# A helical minibinder against a Chloroflexota MPN domain-containing protein

This site on an MPN domain-containing protein from Chloroflexota mixes two kinds of chemistry. A helix exposes nonpolar proline, leucine and methionine side chains right beside acidic ones, with tyrosines and further charges on nearby loops. A binder has to cover the oily surface while accommodating groups that are costly to take out of water.

Target sequence: MTAELILTEDQVREMIAHAQSALPNEACGLLGGRTGRVQAVYPGANAERSPVRYRMDPQEQLRAMDAIELAGRDVVGIFHSHPQGPPVPSPTDLAQAYYPDAVYIILARQGTGEWQIRGYNLSNGQSRKVALRVESASRLANRKRRSD

Starting design, 65 residues: RRSEFVAIFRLYFRRFRRLERRARRARRSAGPSESARIAAKYRAKMKILLPLLPQLIEEFKKAQQ

A model of the two together, with the target as the first chain:
């Protein structure tokens, strides 16, 4: 089954900034929102401190889940990065996918190039691509673009 | 610190109880097929929450060393 997840440019930039700051290690975090739409990014620390594995710090994960629910939202996505790997789920990612209803977003940087972002549903040891639709706000509404 | 872990464990069990209460309330007002969907939804959320407890306990033990 193919699903779509809508994000804003600012949300994508937040995930990339977090992935960049964690190099050379994998970054991770949660996405809060409503079905099909991300409303907030919740970056987390990688408790593994590893360039090839991630596990979100459990206290931060719990706090993020609490913040998401208090905002009247759901966990709609989980993201992590592959600093030196392809933008596809690893066998470990498939084996440890505990969020069957959420979209897994993989941010991958090959070499020193730009970050690529891909979405998946991961369940039953299998992956299915999820289209990521990145909405651009008007130039006047995009404060991060003006402040950069 | 011990006070930070007390707060974290209180948060964990509050989240757990809240999910249980929400599942019960939603199912009471639903027909059979909708009740099954609601149960599956809250089971998925519980699968995320349950593994955090042993991880939090391990973090607390490390902080006591």
């Amino acid at each position: 089954m193919t699903a779509e997840l809508i994000l804003t440019e600012d949300q994508v930039r937040e995930m990339i900034a977090h992935a960049q700051s964690a190099l050379p290690n994998e970054a991770c975090g949660l996405l809060g929102g409503r079905t099909g739409r991300v409303q907030a990014v919740y970056p987390g620390a990688n408790a593994e401190r590893s360039p090839v594995r991630y596990r979100m710090d459990p206290q931060e994960q719990l706090r993020a889940m609490d913040a998401i629910e208090l905002a009247g939202r759901d966990v709609v996505g989980i993201f992590h990065s592959h600093p030196q790997g392809p933008p596809v789920p690893s066998p470990t990612d498939l084996a440890q996918a505990y969020y069957p209803d959420a979209v897994y977003i993989i941010l991958a940087r090959q070499g020193t190039g730009e970050w690529q972002i891909r979405g998946y549903n991961l369940s039953n040891g299998q992956s299915r691509k999820v289209a990521l639709r990145v909405e651009s706000a008007s130039r006047l509404a995009n404060r991060k673009r003006r402040s950069d | 610190r011990r006070s930070e872990f007390v707060a974290i464990f209180r948060l964990y069990f509050r989240r757990f109880r809240r999910l249980e209460r929400r599942a019960r309330r939603a199912r009471r007002s639903a027909g059979p097929s909708e009740s099954a969907r609601i149960a599956a939804k809250y089971r998925a959320k519980m699968k995320i929450l349950l593994p955090l407890l042993p991880q939090l306990i391990e973090e607390f033990k490390k902080a006591q060393q």

All structures here are predicted, and every binding outcome is computed from their interfaces, with nothing measured. Each variant is built on, and compared with, the best design so far, called the working design.

## The nonpolar face and its flanks

A44I is predicted to bind worse than the starting design. Binder Ala44, on helix 2, has no lasting contact with the target, and with isoleucine there the complex cannot be modelled reliably. The branched side chain may crowd the interface, but no lost contact accounts for the result. Alanine stays.

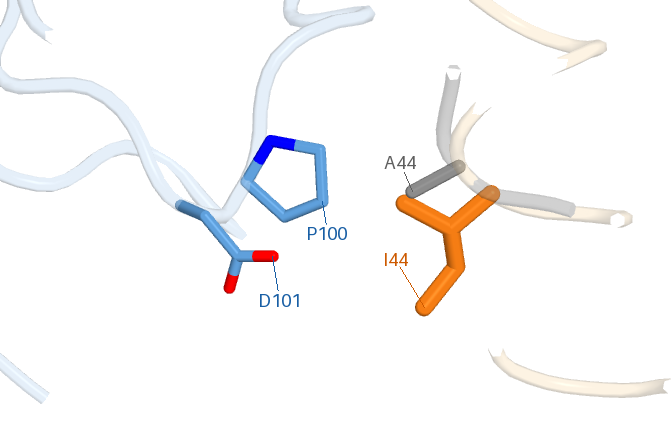
A44I near target Pro100 and Asp101, with the old side chain in gray, the new one in orange and target residues in blue. The close-ups each come from a single predicted structure, whose polar contacts are dashed; the text counts only contacts that most of the models share.

The combination of L11Q, Y12F, K45D and I48V also ranks lower. In the working design, binder Leu11 and Tyr12 on helix 1 both touch target Leu62, and Leu11 also meets Asp66. On helix 2, Lys45 forms a salt bridge with target Asp74, while Ile48 rests against target Met65 and Tyr99. The variant's placement is uncertain. A polar group at 11 or an acid facing Asp74 could be costly, but no single change can be blamed, and the set is dropped.

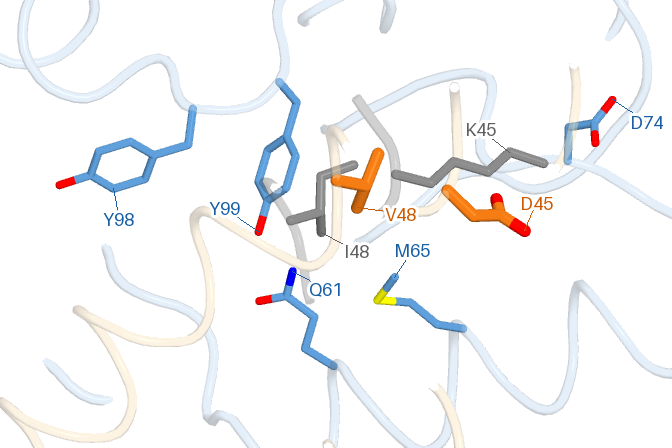
I48V and K45D, with target Gln61, Met65, Asp74, Tyr98 and Tyr99.

With L11F, I48L, L49Y and L56S, predicted affinity is far lower. All the replaced residues make nonpolar contacts: besides Leu11 and Ile48, binder Leu49 touches target Met65, and binder Leu56 covers target Pro58 and Gln59. No dependable binding mode emerges. Adding rings while shrinking another side chain plausibly spoils the fit, though the individual effects cannot be separated. None is kept.

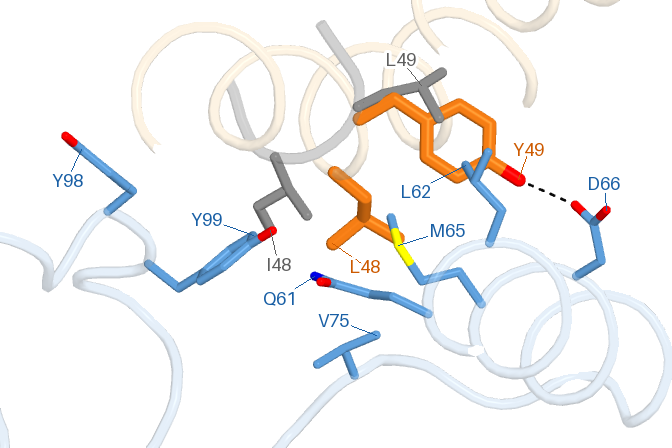
I48L and L49Y among target Gln61, Leu62, Met65, Asp66, Tyr98 and Tyr99.

## The helical surface around target Pro58 and Leu62

L56W is predicted to destabilize the complex greatly. Binder Leu56 lies against target Pro58 and Gln59 at the start of the target helix, whereas the tryptophan variant has no trustworthy position on the target. Tryptophan is hydrophobic too, but its broad, rigid ring may not fit the space that leucine fills.

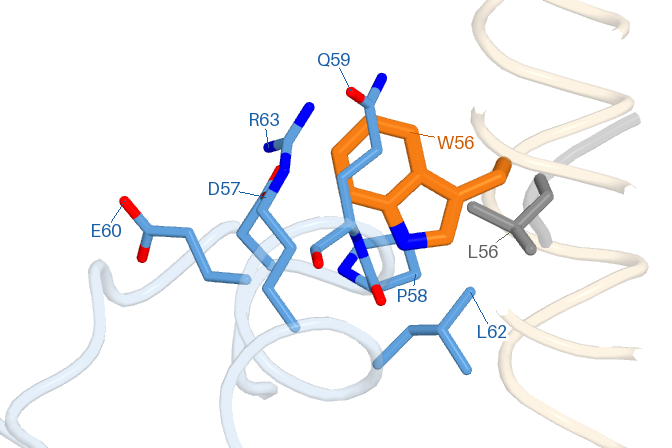
L56W laid onto the earlier design's pose, with target Asp57, Pro58, Gln59 and Leu62.

L56E, at the same position, ranks far lower too, and its docking is again unresolved. Glutamate is closer to leucine in size, but it would bring a charge against the ring of target Pro58 and near target Asp57. The likely costs are lost nonpolar contact and poorer hydration of the carboxylate.

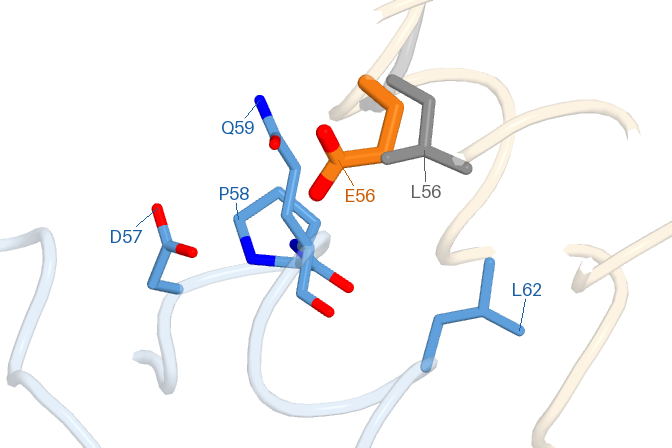
L56E superimposed on the earlier design's pose, beside target Asp57, Pro58, Gln59 and Leu62.

Predicted affinity decreases sharply with L52E. Binder Leu52, a helical turn away, sits among target Pro58, Gln61 and Leu62. The prediction cannot place the glutamate variant with any certainty. None of those target residues offers a positive charge, so an acid here would probably give up water with little in return.

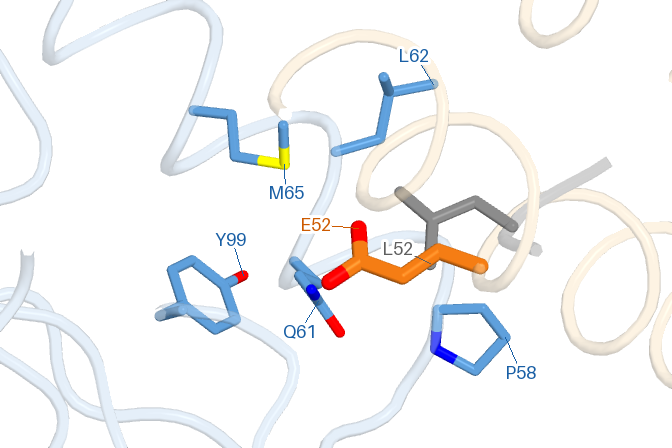
L52E laid onto the earlier design's pose, with target Pro58, Gln61, Leu62 and Met65.

L11H is predicted to bind much worse. Binder Leu11 reaches from helix 1 to target Leu62 and Asp66, and no reliable arrangement is found with histidine in its place. A flat, polar ring seems a poor substitute for an aliphatic chain against Leu62. The earlier glutamine and phenylalanine variants are consistent with this, although both carried other changes.

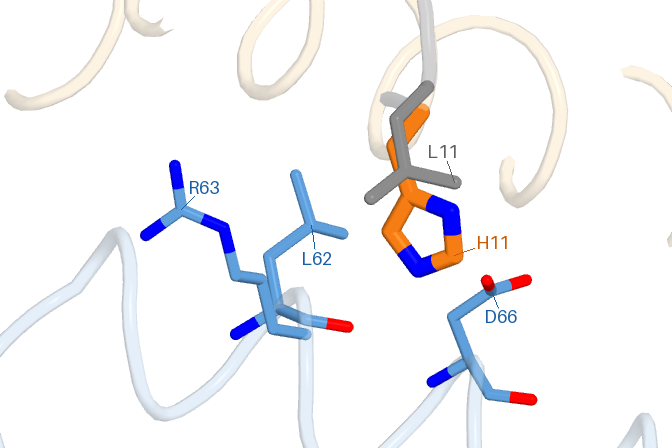
L11H overlaid on the earlier design's pose, near target Leu62, Arg63 and Asp66.

For L56I, predicted affinity is lower, though the drop is smaller than with tryptophan or glutamate. The model leaves it unclear whether the contacts with target Pro58 and Gln59 survive. Isoleucine has leucine's size and nonpolar character, but branches closer to the backbone and suits a helix less well. Together, the variants at 56 suggest that shape matters as well as hydrophobicity. The starting design remains the working design.

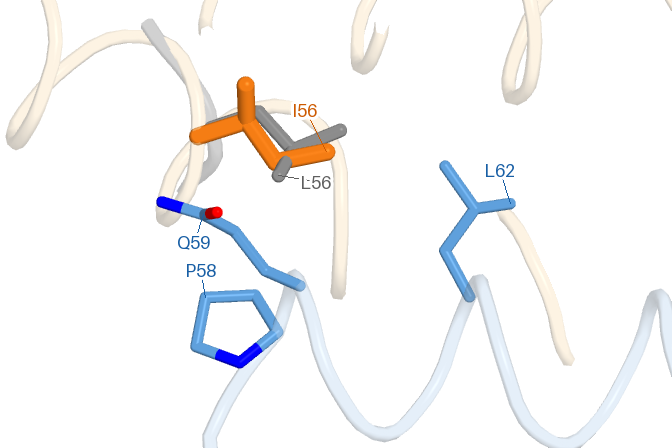
L56I placed on the earlier design's pose, with target Pro58, Gln59 and Leu62.

## The bordering loops and target Glu69

I48V on its own is predicted to stabilize the complex. Like the isoleucine before it, binder Val48 contacts target Met65 and Tyr99, and it now reaches Tyr98 as well. Removing a methylene group may let helix 2 settle closer to the tyrosine loop. The result also suggests that the earlier combination containing I48V was held back by its other changes. Val48 enters the working design.

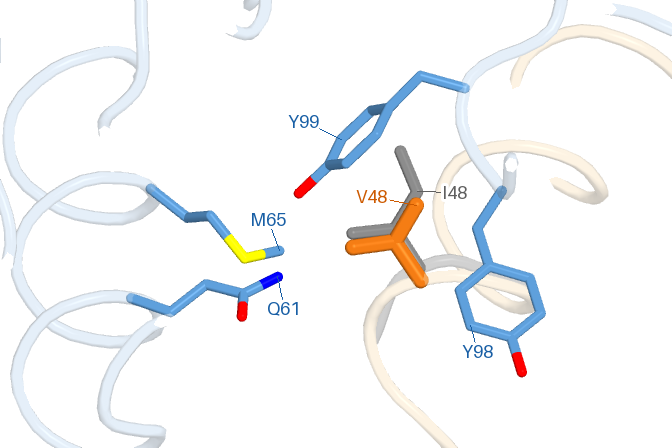
I48V with target Gln61, Met65, Tyr98 and Tyr99.

Q55D ranks lower than this new working design. Binder Gln55 hydrogen-bonds to target Arg55 and touches Pro58. Aspartate keeps the Pro58 contact and turns the hydrogen bond into a salt bridge, so the contacts do not explain the loss. In general, an exposed salt bridge competes with water and need not be a net gain. The variant is set aside.

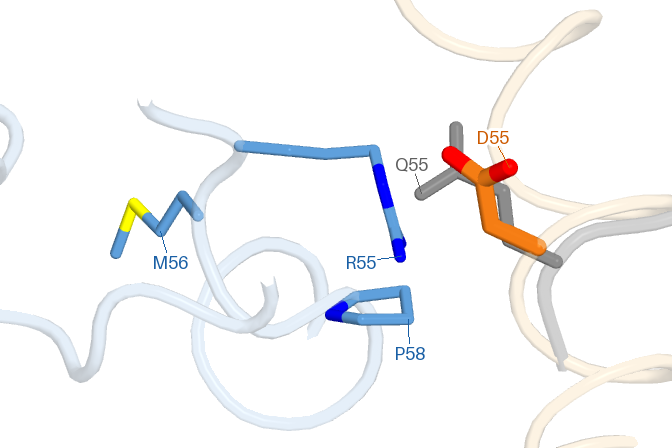
Q55D beside target Arg55, Met56 and Pro58.

Predicted affinity increases with R15L. Binder Arg15, on helix 1, lies along target Met65, Asp66 and Glu69 and forms salt bridges with both acids. Leucine loses those bridges but touches the same residues. Around it, binder Leu19 now meets target Glu69, Arg22 hydrogen-bonds to the Glu69 backbone, and Lys45 pairs with its carboxylate, while Val48 loses its contact with Tyr98.

A plausible reading is that position 15 serves best as an extension of the nonpolar face, since neighbouring basic residues can attend to the acids. Leu15 is carried forward.

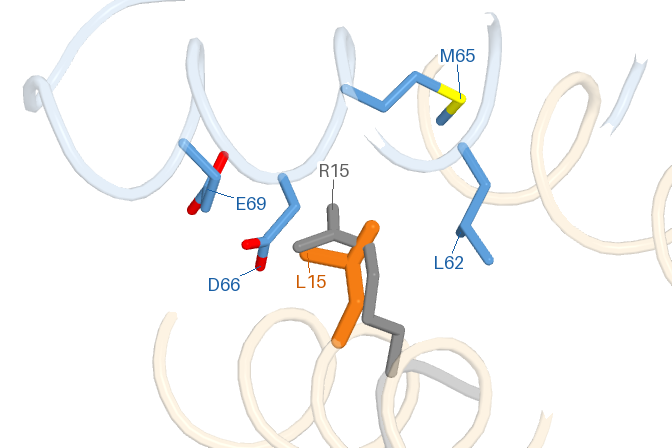
R15L with target Leu62, Met65, Asp66 and Glu69.

Made together, Y12F, P51K, Q55D and E59Q give a variant that is predicted to bind better. Binder Phe12 keeps the tyrosine's contact with target Leu62. Pro51 had no lasting target contact, whereas Lys51 lies against target Tyr98, and replacing a proline may also make helix 2 more regular. Binder Asp55 still touches Pro58 but loses glutamine's hydrogen bond to target Arg55, this time without forming a salt bridge.

Binder Glu59 sat close to the like charge of target Asp57. The neutral glutamine hydrogen-bonds to that aspartate, retains the Pro58 contact and the hydrogen bond to target Gln59, and now also rests against that target glutamine. Elsewhere, binder Lys45 gains a hydrogen bond to the backbone of target Arg73.

Relieved repulsion and the new Tyr98 contact are both reasonable explanations, but neither is isolated. The whole set joins the working design, including Q55D, which ranked lower when tried alone.

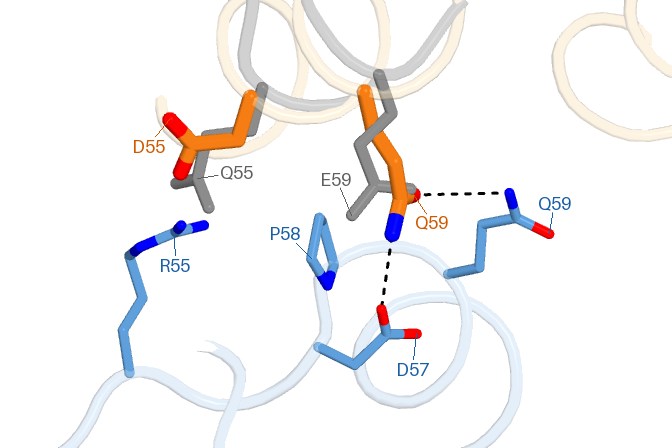
E59Q and Q55D, with target Arg55, Asp57, Pro58 and Gln59.

## The rim and the helix 1 contact with target Leu62

A40R leaves predicted affinity essentially unchanged. Binder Ala40, on helix 2, makes no regular contact, while arginine reaches target Asp101 and forms a salt bridge. The hydrogen bond from binder Lys45 to the target Arg73 backbone disappears. A peripheral ion pair may be too exposed to add much, and alanine is retained.

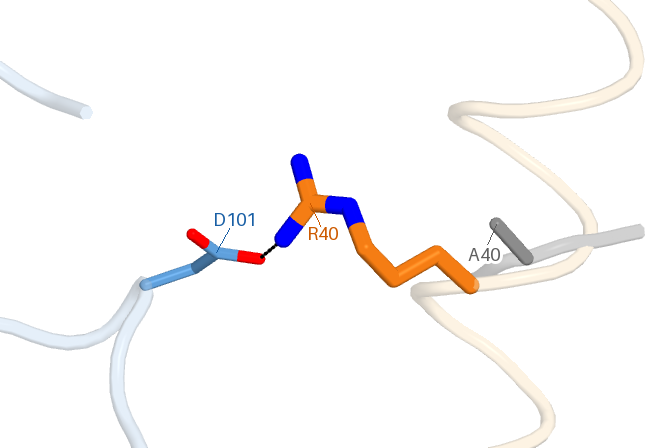
A40R and target Asp101.

L11M ranks about level with the working design. Methionine preserves the leucine's contacts with target Leu62 and Asp66 and extends to Arg63, while the Lys45 bond to the target backbone is again absent. Set beside the histidine result, this suggests that position 11 accepts a flexible nonpolar chain more readily than a polar ring. Leucine stays.

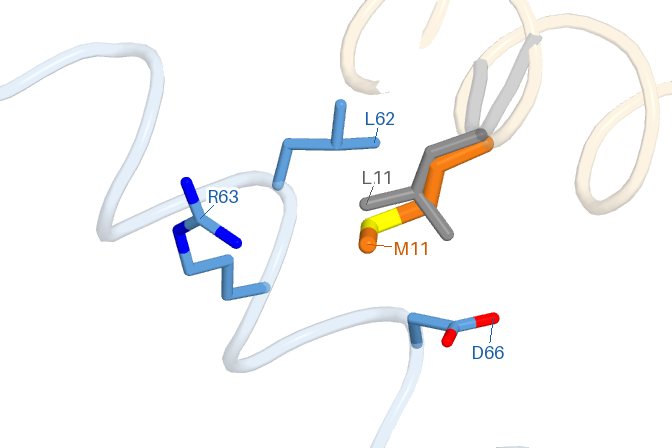
L11M with target Leu62, Arg63 and Asp66.

K51Y is predicted to bind about as well. Lysine and tyrosine at this binder position both rest against target Tyr98, and the Lys45 backbone bond is missing here too. Either a long carbon chain or a ring can apparently supply the contact, so the positive charge looks dispensable. The working design keeps lysine.

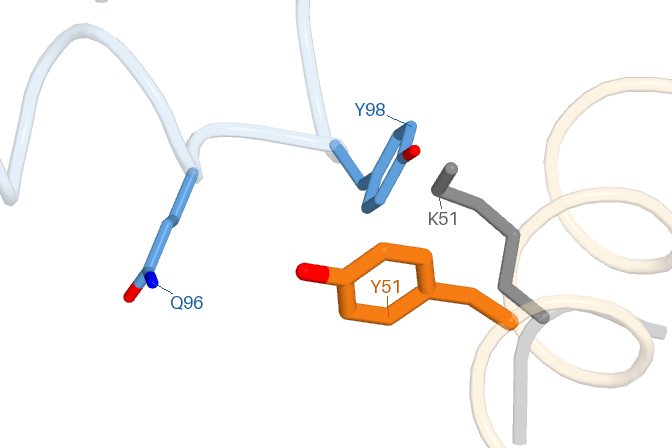
K51Y next to target Gln96 and Tyr98.

Q59M has no clear effect on predicted affinity. Methionine gives up the binder glutamine's hydrogen bonds to target Asp57 and Gln59 but still touches target Pro58 and Gln59. Those bonds may therefore contribute little, or nonpolar contact may make up for them. Both residues avoid placing an acid beside Asp57, and glutamine remains.

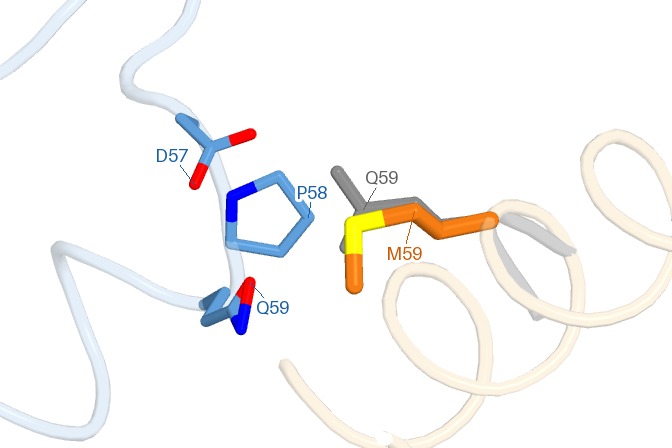
Q59M with target Asp57, Pro58 and Gln59.

A variant combining A39K, Y42F, K45N and K51R ranks about the same. Binder position 39 stays clear of the target, and Phe42 loses the tyrosine's marginal contact with target Glu69. Binder Lys45 had bridged target Glu69 and Asp74 and bonded to the Arg73 backbone. Asn45 instead touches Met65 and hydrogen-bonds to Tyr99.

Binder Arg51 keeps the contact with target Tyr98 and adds a hydrogen bond to it. Elsewhere, binder Arg22 pairs with target Asp74, Arg18 touches Glu69, and Ala44 meets Tyr99. The polar network seems able to rearrange, with gains perhaps offsetting losses. These changes are not adopted.

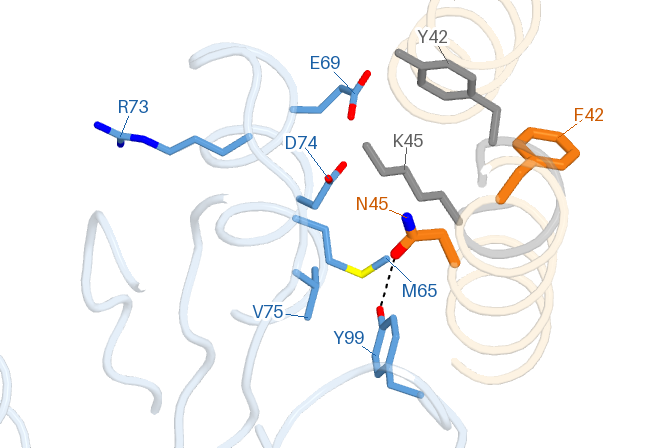
K45N and Y42F, with target Met65, Glu69, Arg73, Asp74 and Tyr99.

## The complete interface

The best design carries Y12F, R15L, I48V, P51K, Q55D and E59Q. It ranks far higher than the starting design, and its interface is predicted with confidence.

Final sequence: RRSEFVAIFRLFFRLFRRLERRARRARRSAGPSESARIAAKYRAKMKVLLKLLPDLIEQFKKAQQ

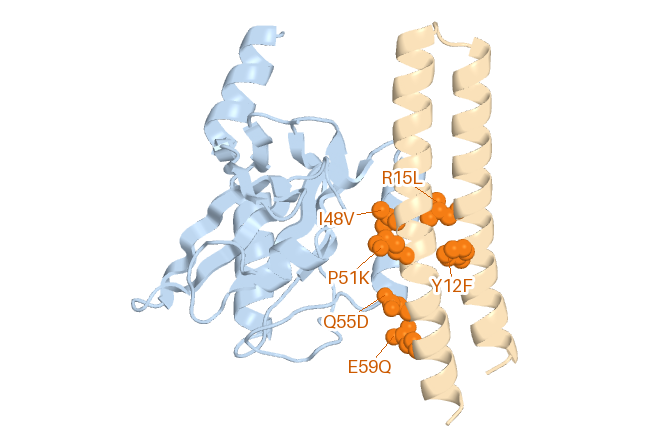
The whole final complex, with the target in pale blue, the binder in pale orange and side chains that differ from the start as orange spheres.

The predictions favor a closely fitted nonpolar face over target Pro58, Leu62 and Met65. Binder positions 52 and 56 carry the Pro58 end with leucines, and at 56 even isoleucine falls short. Position 11 takes leucine or methionine against target Leu62, alongside an aromatic residue at 12. Around target Met65 and next to binder Leu49, valine is favored over isoleucine at 48, and leucine over arginine at 15.

The rim allows more choice. Lysine or tyrosine at binder position 51 can meet target Tyr98, and glutamine or methionine suits position 59 near target Asp57. Binder Arg14, Arg18, Arg22, Lys41 and Lys45 pair with the acidic edge formed by target Asp66, Glu69 and Asp74, though no individual bridge is shown to be essential.

The predictions argue against acids at binder positions 52 and 56, tryptophan at 56, histidine at 11 and isoleucine at 44. They also give little reason to add a salt bridge for its own sake: fitting the nonpolar surface appears to matter more.